Reshaping a nanobody against a family 2 glycosyl transferase

Target, a family 2 glycosyl transferase from an unclassified member of the Parcubacteria group (possibly a single domain): MISVVIPCHNEEQGIQKVIPKLPQGAEIIVVDNNCTDTTASVAQGLGARVVKEKTPGYGITIRKGLQEATGDIIVVLDGDGQYPAERIPEAISFLEQKAFDFVSCSRFPLKQPDAMSFTRVLGNRLLTVAANIMFGLRLRDSQSGMWVFKKKVLEMIRFENSSMPFSEEIKIKVAKHPQLRLGEYHISYAPRVGDSSLFPLKHGWQNLTYLLKLRTQLWFKK

Starting nanobody: DVQLVESGGGLVQAGGSLRLSCAASGFTFITQAEYWGRQAPGKGREWVSGINTESGTIAYASSVKGRFTISRDNAKNTLYLQMNNLKPEDTALYYCAKRVQERGVYYTYWGQGTQVTVSS

Folding the sequences together gives this model.
């Protein structure tokens, strides 16, 4: 069984486009992170189970949804309509055929140039390069918010970040785990539906400082 | 065999009303949600309104809230959409969907749709 976890903060427009495209057989979990619009009731009207997380934060919202998921395969994607929900079956097939435990869906190279500003593209590339150098990785997209993985990953790794760096935490910890295999699957990233809550400079700084923290932790554990 | 059949579409003047029906047959499993969607010419699919049968929650897209009313008759196994104060932008193929759970697996079934045309 597949569980799809969708973290939401005021995504009433985006979830209307995302949820109908999800694969048959999926349990749908929308995590309401202090929504003030109709996101929760719209999600319920589309057949999703809504769980609430009052503490603000991307990572804590996803972790709440992961706690509620019952499927053997877990999918995470944002509710803003930018990630191609219709490509989930292909990403699952890729995970299974290549015997990966975790697949990150890379937005790069961009198939739609207007999906992301040049400044955001540059920032994402720099963060990805930094992560690759610090941890000896070959990721194309360290910051992607669309993932497909086996539930056993949650049993083998403890994830702690409560904010935007969760996206890189989950990929780095899986990639560095000796018993887990991480792959990347290239997707078409679309322009955003609705208003953005992303703060590029703040989130970029948070992501960079987390990389340094995690690298220091791994260094001293040797 | 499961089937969803929409009816009640047609041509109407702006400001007018229509009532759509969606008759369901062949469903023997637990219903999770029932909803209406629409697709205007040259545009993608748009969710209109839905009922979550577990929670009883009813929700509407912002573009139709206050004008459309969704309801259900459990005895007839029929979903309704009362559309009032229709506008030309409401012109679309309207279809119903039913999300069910069968043996722990979730399925969404779609009807073929009924055309609504609103003249200005």
């Amino acid at each position: 069984m597949i569980s799809v976890v969708i973290p939401c903060h005021n995504e009433e427009q985006g979830i209307q486009k995302v949820i109908p495209k999800l694969p048959q057989g999926a349990e749908i979990i929308v995590v309401d992170n202090n929504c003030t619009d109709t996101t929760a009731s719209v999600a319920q009207g589309l057949g999703a189970r809504v769980v609430k997380e009052k503490t603000p934060g991307y990572g804590i919202t996803i972790r709440k949804g992961l706690q509620e998921a019952t499927g053997d395969i877990i999918v995470v994607l944002d509710g803003d309509g930018q990630y191609p929900a219709e490509r989930i079956p292909e990403a699952i097939s890729f995970l299974e055929q290549k015997a990966f435990d975790f697949v990150s869906c890379s937005r790069f190279p961009l198939k739609q140039p207007d999906a992301m500003s040049f400044t955001r593209v540059l920032g994402n590339r720099l963060l990805t390069v930094a992560a690759n150098i610090m941890f000896g990785l070959r990721l194309r997209d360290s910051q992607s918010g669309m993932w497909v993985f086996k539930k056993k990953v949650l049993e083998m790794i403890r994830f702690e970040n409560s904010s935007m760096p969760f996206s890189e935490e989950i990929k780095i910890k899986v990639a560095k785990h000796p018993q887990l295999r991480l792959g990347e699957y290239h997707i078409s990233y679309a322009p955003r539906v609705g208003d953005s809550s992303l703060f590029p400079l703040k989130h970029g700084w948070q992501n960079l400082t987390y990389l340094l923290k995690l690298r220091t932790q791994l260094w001293f554990k040797k | 065999d499961v089937q969803l059949v929409e009816s009640g579409g047609g041509l109407v003047q702006a400001g007018g009303s229509l009532r759509l029906s969606c008759a369901a047959s062949g469903f023997t499993f637990i219903t999770q949600a029932e909803y209406w969607g629409r697709q205007a010419p040259g545009k993608g699919r748009e969710w209109v309104s839905g009922i979550n049968t577990e929670s009883g929650t009813i929700a509407y897209a912002s573009s139709v809230k206050g004008r459309f009313t969704i309801s259900r008759d459990n005895a007839k196994n029929t979903l309704y959409l009362q559309m009032n104060n229709l506008k030309p932008e409401d012109t679309a193929l309207y279809y119903c969907a039913k999300r069910v759970q069968e043996r722990g697996v979730y399925y969404t079934y779609w009807g073929q749709g009924t055309q609504v045309t609103v003249s200005s």

The site comprised target residues in helices (Gln16, Ser41, Val42, Gln44, Gly45, Leu46), strands (Ala26, Glu27, Ile28) and loops (Met1, Gln24, Gly25, Gly47, Ala48). The nanobody met the helical part with CDR1, CDR2 and framework residue Trp47, while CDR3 lay along target residues 24 to 28. Numbering is sequential along each chain, not by an antibody scheme.

All structures and effects on binding came from computation; none was measured. Each step applied its swaps to the best design so far, called the baseline.

1. Asn52Leu replaced a CDR2 residue that rested against target Gln44 and hydrogen-bonded to its backbone. The variant was predicted to bind far more weakly and was dropped. It could not be placed reliably on the target. Leucine is similar in size but has no amide, so the missing hydrogen bond was a plausible cause.

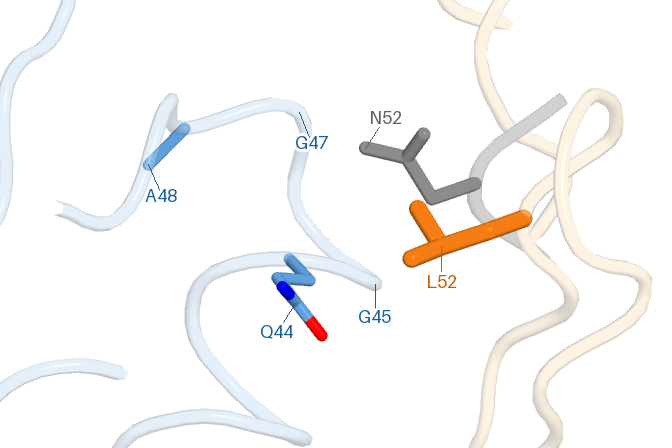
Asn52Leu near target Gln44, Gly45, Gly47 and Ala48, with the old side chain gray, the new one orange and target residues blue. The close-ups each come from a single predicted structure, whose polar contacts are dashed; the text goes by what most predictions agree on, which may be fewer bonds.

2. Ala33Gly removed a CDR1 methyl group that grazed target residues Gln44 to Gly47. The swap was predicted to be highly damaging, and the binding geometry became uncertain. Such light contacts hardly explained the loss; glycine may have made the loop too flexible.

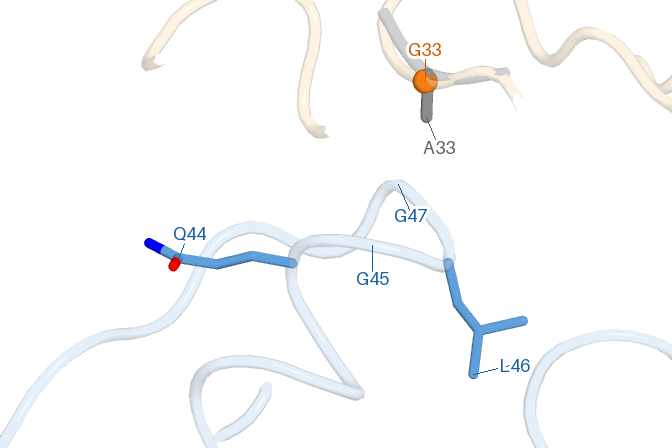
Ala33Gly, overlaid on the earlier pose, beside target Gln44, Gly45, Leu46 and Gly47.

3. Tyr107Leu exchanged a CDR3 ring, in faint contact with target Gln24, for an aliphatic side chain. The variant outperformed the starting design in silico and became the baseline. Leucine brushed target Gln24 and Gly25, too small a difference to explain the gain.

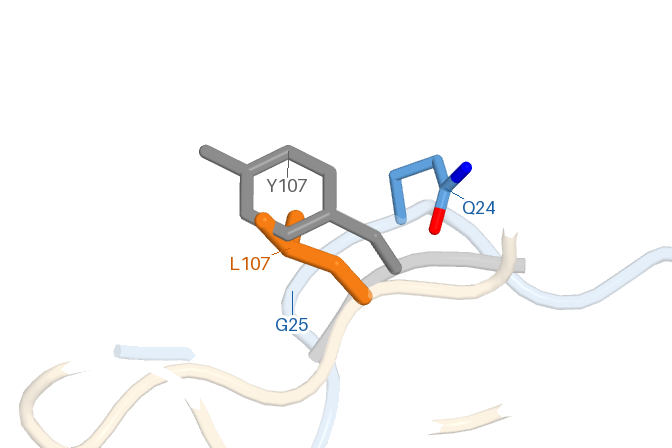
Tyr107Leu beside target Gln24 and Gly25.

4. Thr108Tyr enlarged a CDR3 residue whose backbone hydrogen-bonded to target Gln24. The modelled interaction became much weaker, with no dependable arrangement of the partners, and threonine stayed. A side chain can influence where its own backbone lies, so the ring may have disturbed that bond indirectly.

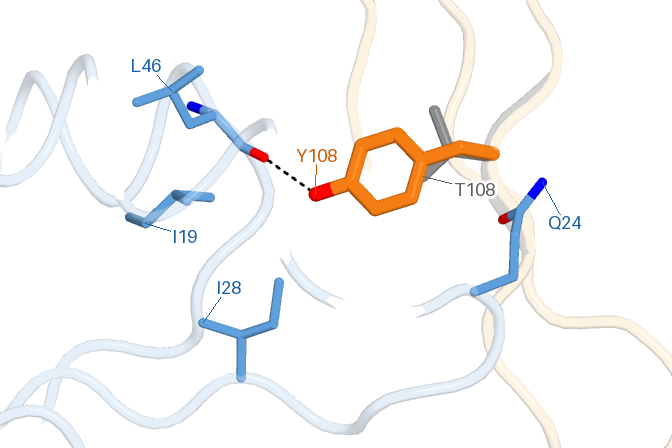
Thr108Tyr with target Ile19, Gln24, Ile28 and Leu46.

5. Asn52Thr put a shorter polar residue in place of the asparagine bonded to the backbone of target Gln44. It was predicted to be very harmful, and its contacts could not be assigned. Together with step 1, this suggested that neither size nor polarity alone could substitute for the reach and geometry of the amide.

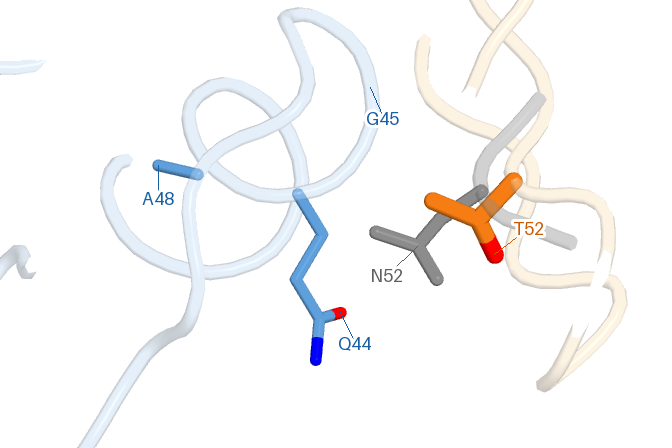
Asn52Thr near target Gln44, Gly45 and Ala48.

6. Thr57Ser trimmed a CDR2 residue that lay against target Ser41 and Gln44 and hydrogen-bonded to the latter. The variant underperformed in silico and was set aside, its placement unresolved. Serine retains the hydroxyl, which pointed to threonine's methyl group as useful for packing or local rigidity.

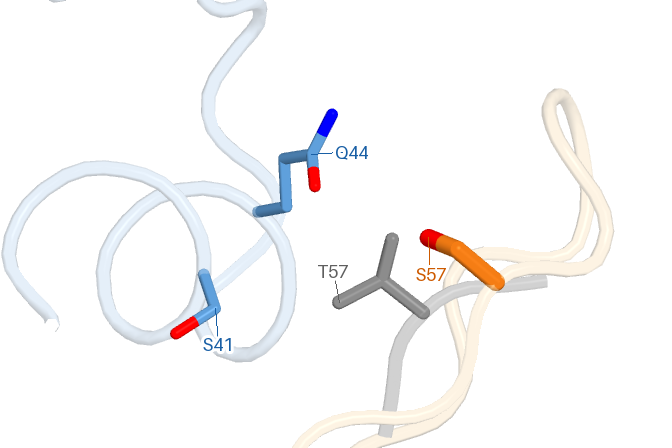
Thr57Ser beside target Ser41 and Gln44.

7. Asn52Leu/Thr108Val made two positions nonpolar: the first had bonded to the backbone of target Gln44, the second through its own backbone to target Gln24. Predicted binding was far weaker, and no trustworthy complex emerged. Asn52Leu had been very damaging alone, so the valine could not be judged.

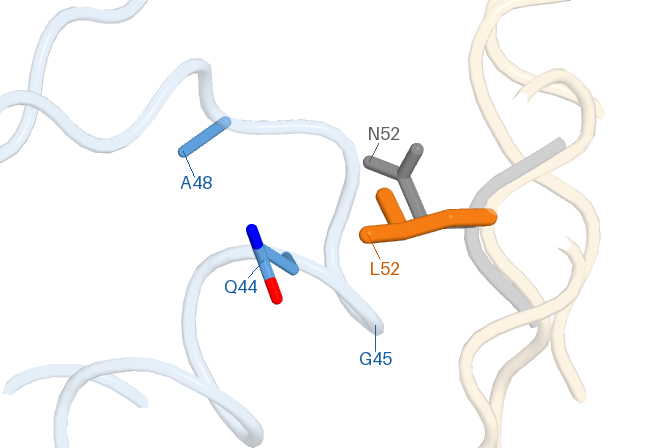
Asn52Leu, superimposed on the earlier pose, with target Gln44, Gly45 and Ala48.

8. Arg99Gln/Gly104Arg moved a positive charge along CDR3. Arg99 had hydrogen-bonded to the backbones of target Ala26 and Gly47 and leaned on Ile28 and Gly47, while Gly104 had skimmed target Met1. The pair greatly underperformed in silico and left the interface undefined. Glutamine may have been too short to bridge both target segments, or the loop may have needed its glycine.

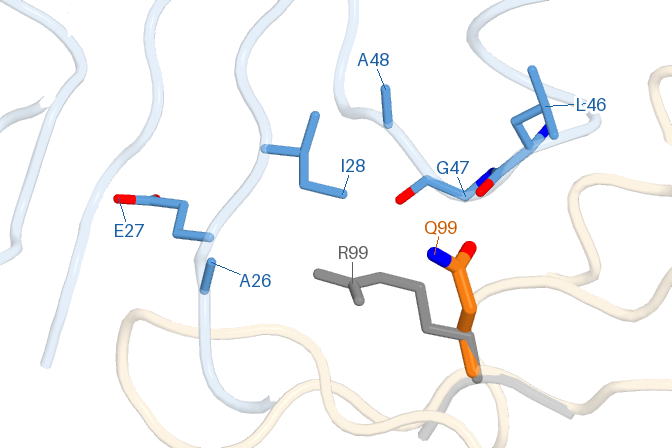
Arg99Gln, overlaid on the earlier pose, with target Ala26 to Ile28 and Leu46 to Ala48.

9. Glu34Ala removed an acidic CDR1 side chain from a position in marginal contact with target Gly45. The swap was predicted to be severely damaging and gave no reliable orientation. The contacts did not account for this; glutamate perhaps supported the nanobody's own structure.

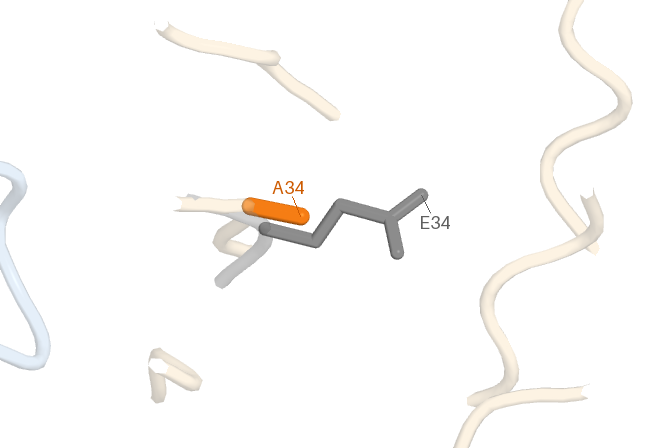
Glu34Ala, with no target residue near enough to be drawn.

10. Thr108Pro altered the residue whose main chain bonded to target Gln24. The modelled interaction weakened sharply, so the design from step 3 remained the baseline. New contacts were uncertain. Proline restricts the backbone and lacks an amide hydrogen; like tyrosine, it may have upset the local geometry needed for that bond.

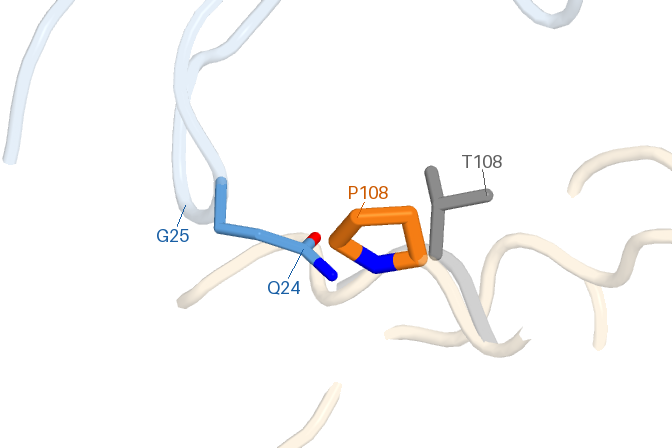
Thr108Pro, laid onto the earlier pose, beside target Gln24 and Gly25.

11. Ser55Thr/Gln101Arg changed a CDR2 residue that grazed target Gln44 and a CDR3 residue with no persistent target contact. The pair was predicted to be advantageous and was carried forward. Thr55 still only grazed Gln44 and Arg101 found no steady partner, but nanobody Gln32 now settled against target Gly47. The benefit may have come from loop positioning, and neither swap could be credited alone.

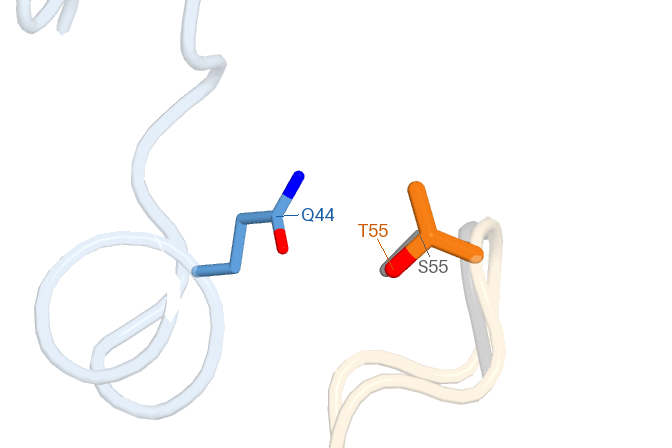
Ser55Thr next to target Gln44.

12. Val105Tyr/Leu107Asp replaced two CDR3 residues: valine lightly touched target Met1, and leucine by now sat against target Gln24. The variant was predicted to bind much more weakly and was discarded. Tyr105 made no lasting contact, and Asp107 only brushed Gln24. Lost packing, the cost of desolvating a carboxylate or the added bulk at position 105 could each have contributed.

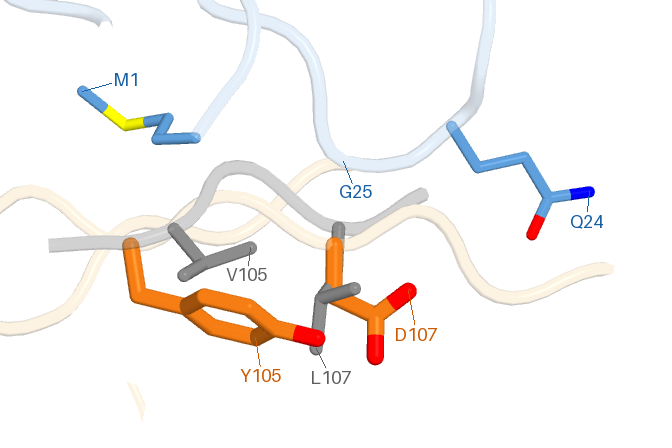
Val105Tyr/Leu107Asp with target Met1, Gln24 and Gly25.

13. Ala33Asn/Gly50Ser enlarged two small residues, the first just reaching target Gln44 and Gly47, the second target Gly45. The combination was predicted to be very harmful, and no clear binding mode remained. Crowding where the nanobody approached the target backbone was a possible reason, although the swaps were not tested separately.

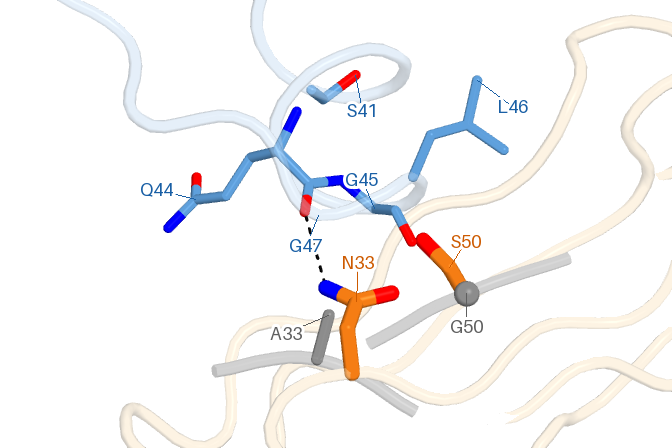
Ala33Asn/Gly50Ser near target Ser41 and Gln44 to Gly47.

14. Arg99Asn/Tyr106Asn shortened two CDR3 side chains. Arg99 had bridged the backbones of target Ala26 and Gly47; Tyr106 had covered target Gly25 to Glu27 and shared a main-chain hydrogen bond with Gly25. The variant underperformed badly in silico and could not be positioned with confidence. Asparagine probably supplied neither arginine's reach nor tyrosine's broad surface, though either loss might have dominated.

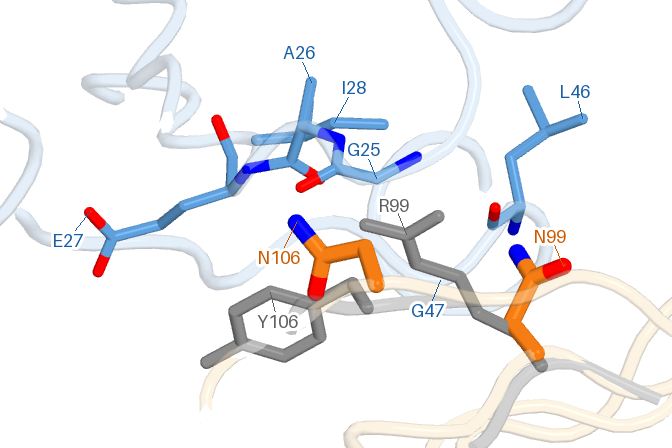
Arg99Asn/Tyr106Asn, overlaid on the earlier pose, with target Gly25 to Ile28, Leu46 and Gly47.

15. Thr57Val exchanged a hydroxyl for a methyl group in the residue that contacted target Ser41 and Gln44 and hydrogen-bonded to Gln44. The variant was predicted to bind more tightly and became the baseline. Valine kept the packing but gave up the bond, and nanobody Thr55 now bonded to Gln44 instead. Read alongside step 6, this implied that a branched shape mattered more at position 57 than a hydroxyl.

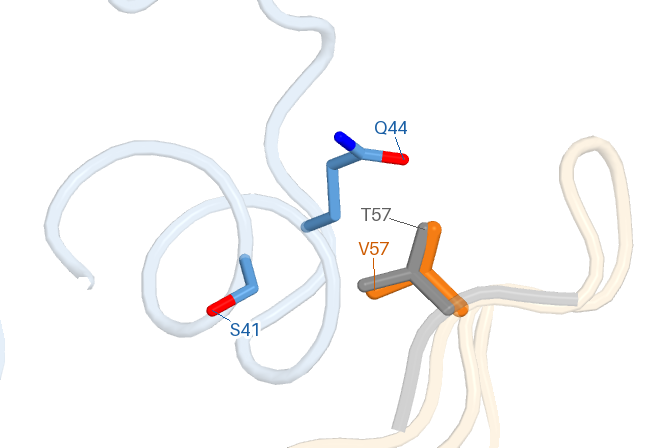
Thr57Val beside target Ser41 and Gln44.

16. Val105Gly/Leu107Tyr removed a side chain that skimmed target Met1 and restored tyrosine at position 107, where leucine no longer held a steady contact. The modelled interaction grew stronger, and both swaps were kept. Tyr107 lay against target Gln24 and Gly25, Gly105 lightly touched Met1 and Gly25, and nanobody Tyr106 lost its packing against Gly25. Since leucine had been favored in step 3, glycine may have let the loop seat the ring differently.

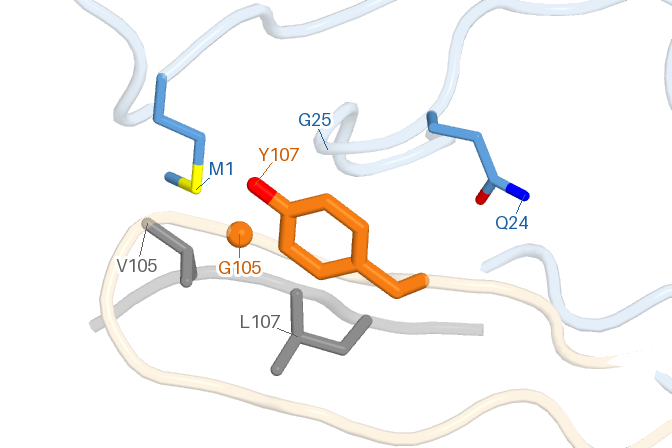
Val105Gly/Leu107Tyr with target Met1, Gln24 and Gly25.

17. Ala33Val/Ala59Asn enlarged a CDR1 alanine that grazed target Gln44, Gly45 and Gly47 and a CDR2 alanine nestled against target Ser41 and Val42. The pair was predicted to be harmful and was not retained. Val33 pressed against Gly45 and Gly47, Asn59 kept only Ser41, and nanobody Trp47 gained hydrogen bonds to target Gln16 and Gly45. However, nanobody Asn52 and Thr55 lost their bonds to target Gln44, and Asn52 its packing there too. The extra bulk apparently shifted the interface at the expense of more valuable contacts.

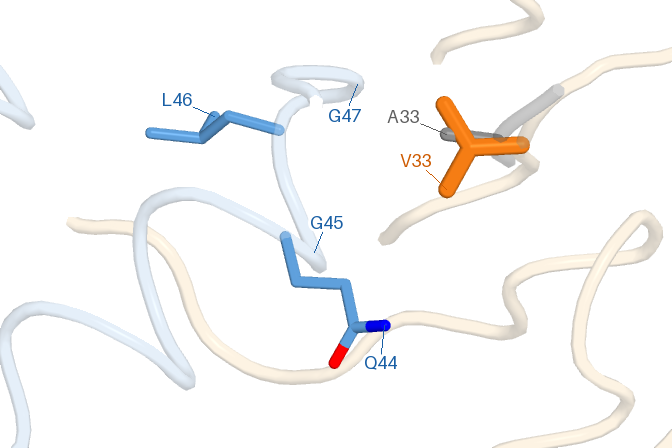
Ala33Val near target Gln44, Gly45, Leu46 and Gly47.

The best design was that of step 16, which differed from the start by Ser55Thr/Thr57Val/Gln101Arg/Val105Gly. It far outperformed the starting nanobody in silico, and its interface was predicted with confidence.

Final nanobody: DVQLVESGGGLVQAGGSLRLSCAASGFTFITQAEYWGRQAPGKGREWVSGINTETGVIAYASSVKGRFTISRDNAKNTLYLQMNNLKPEDTALYYCAKRVRERGGYYTYWGQGTQVTVSS

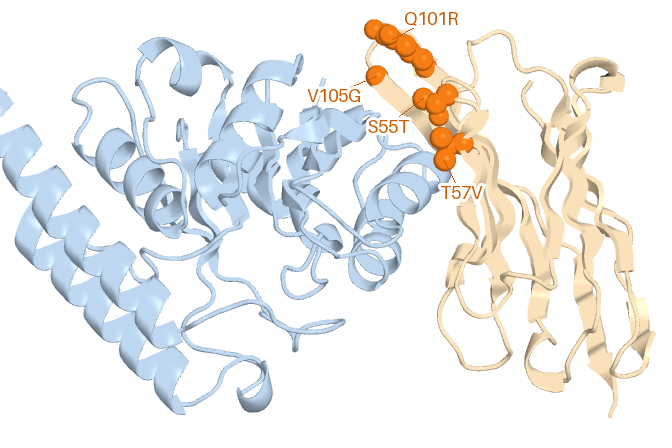
The final complex, with the target pale blue, the nanobody pale orange and side chains that differ from the start as orange spheres.

The predictions favored a binder that hydrogen-bonded to the target's exposed backbone and fitted closely around residues 41 to 47. There, target Gln44 was held by the amide of nanobody Asn52, the hydroxyl of Thr55 and a branched residue at position 57, preferably valine. The binder's aromatic Tyr35 and Trp47 covered target Leu46, and its Gln32 bonded to the backbone of target Gly47, although these positions were never varied. In CDR3, the favored arrangement used the long Arg99 to bridge target Ala26 and Gly47, tyrosines 106 and 107 to cover target Gln24 to Glu27, glycine at 105, and Thr108 with its backbone bond to target Gln24.

The predictions argued against replacing binder Asn52, removing the side chain of Ala33, trimming Glu34 or position 57, or putting tyrosine or proline at 108. With less certainty, because the swaps came in pairs, they also disfavored shortening Arg99 or Tyr106, placing tyrosine at 105 or aspartate at 107, and enlarging the small residues at 33, 50 and 59.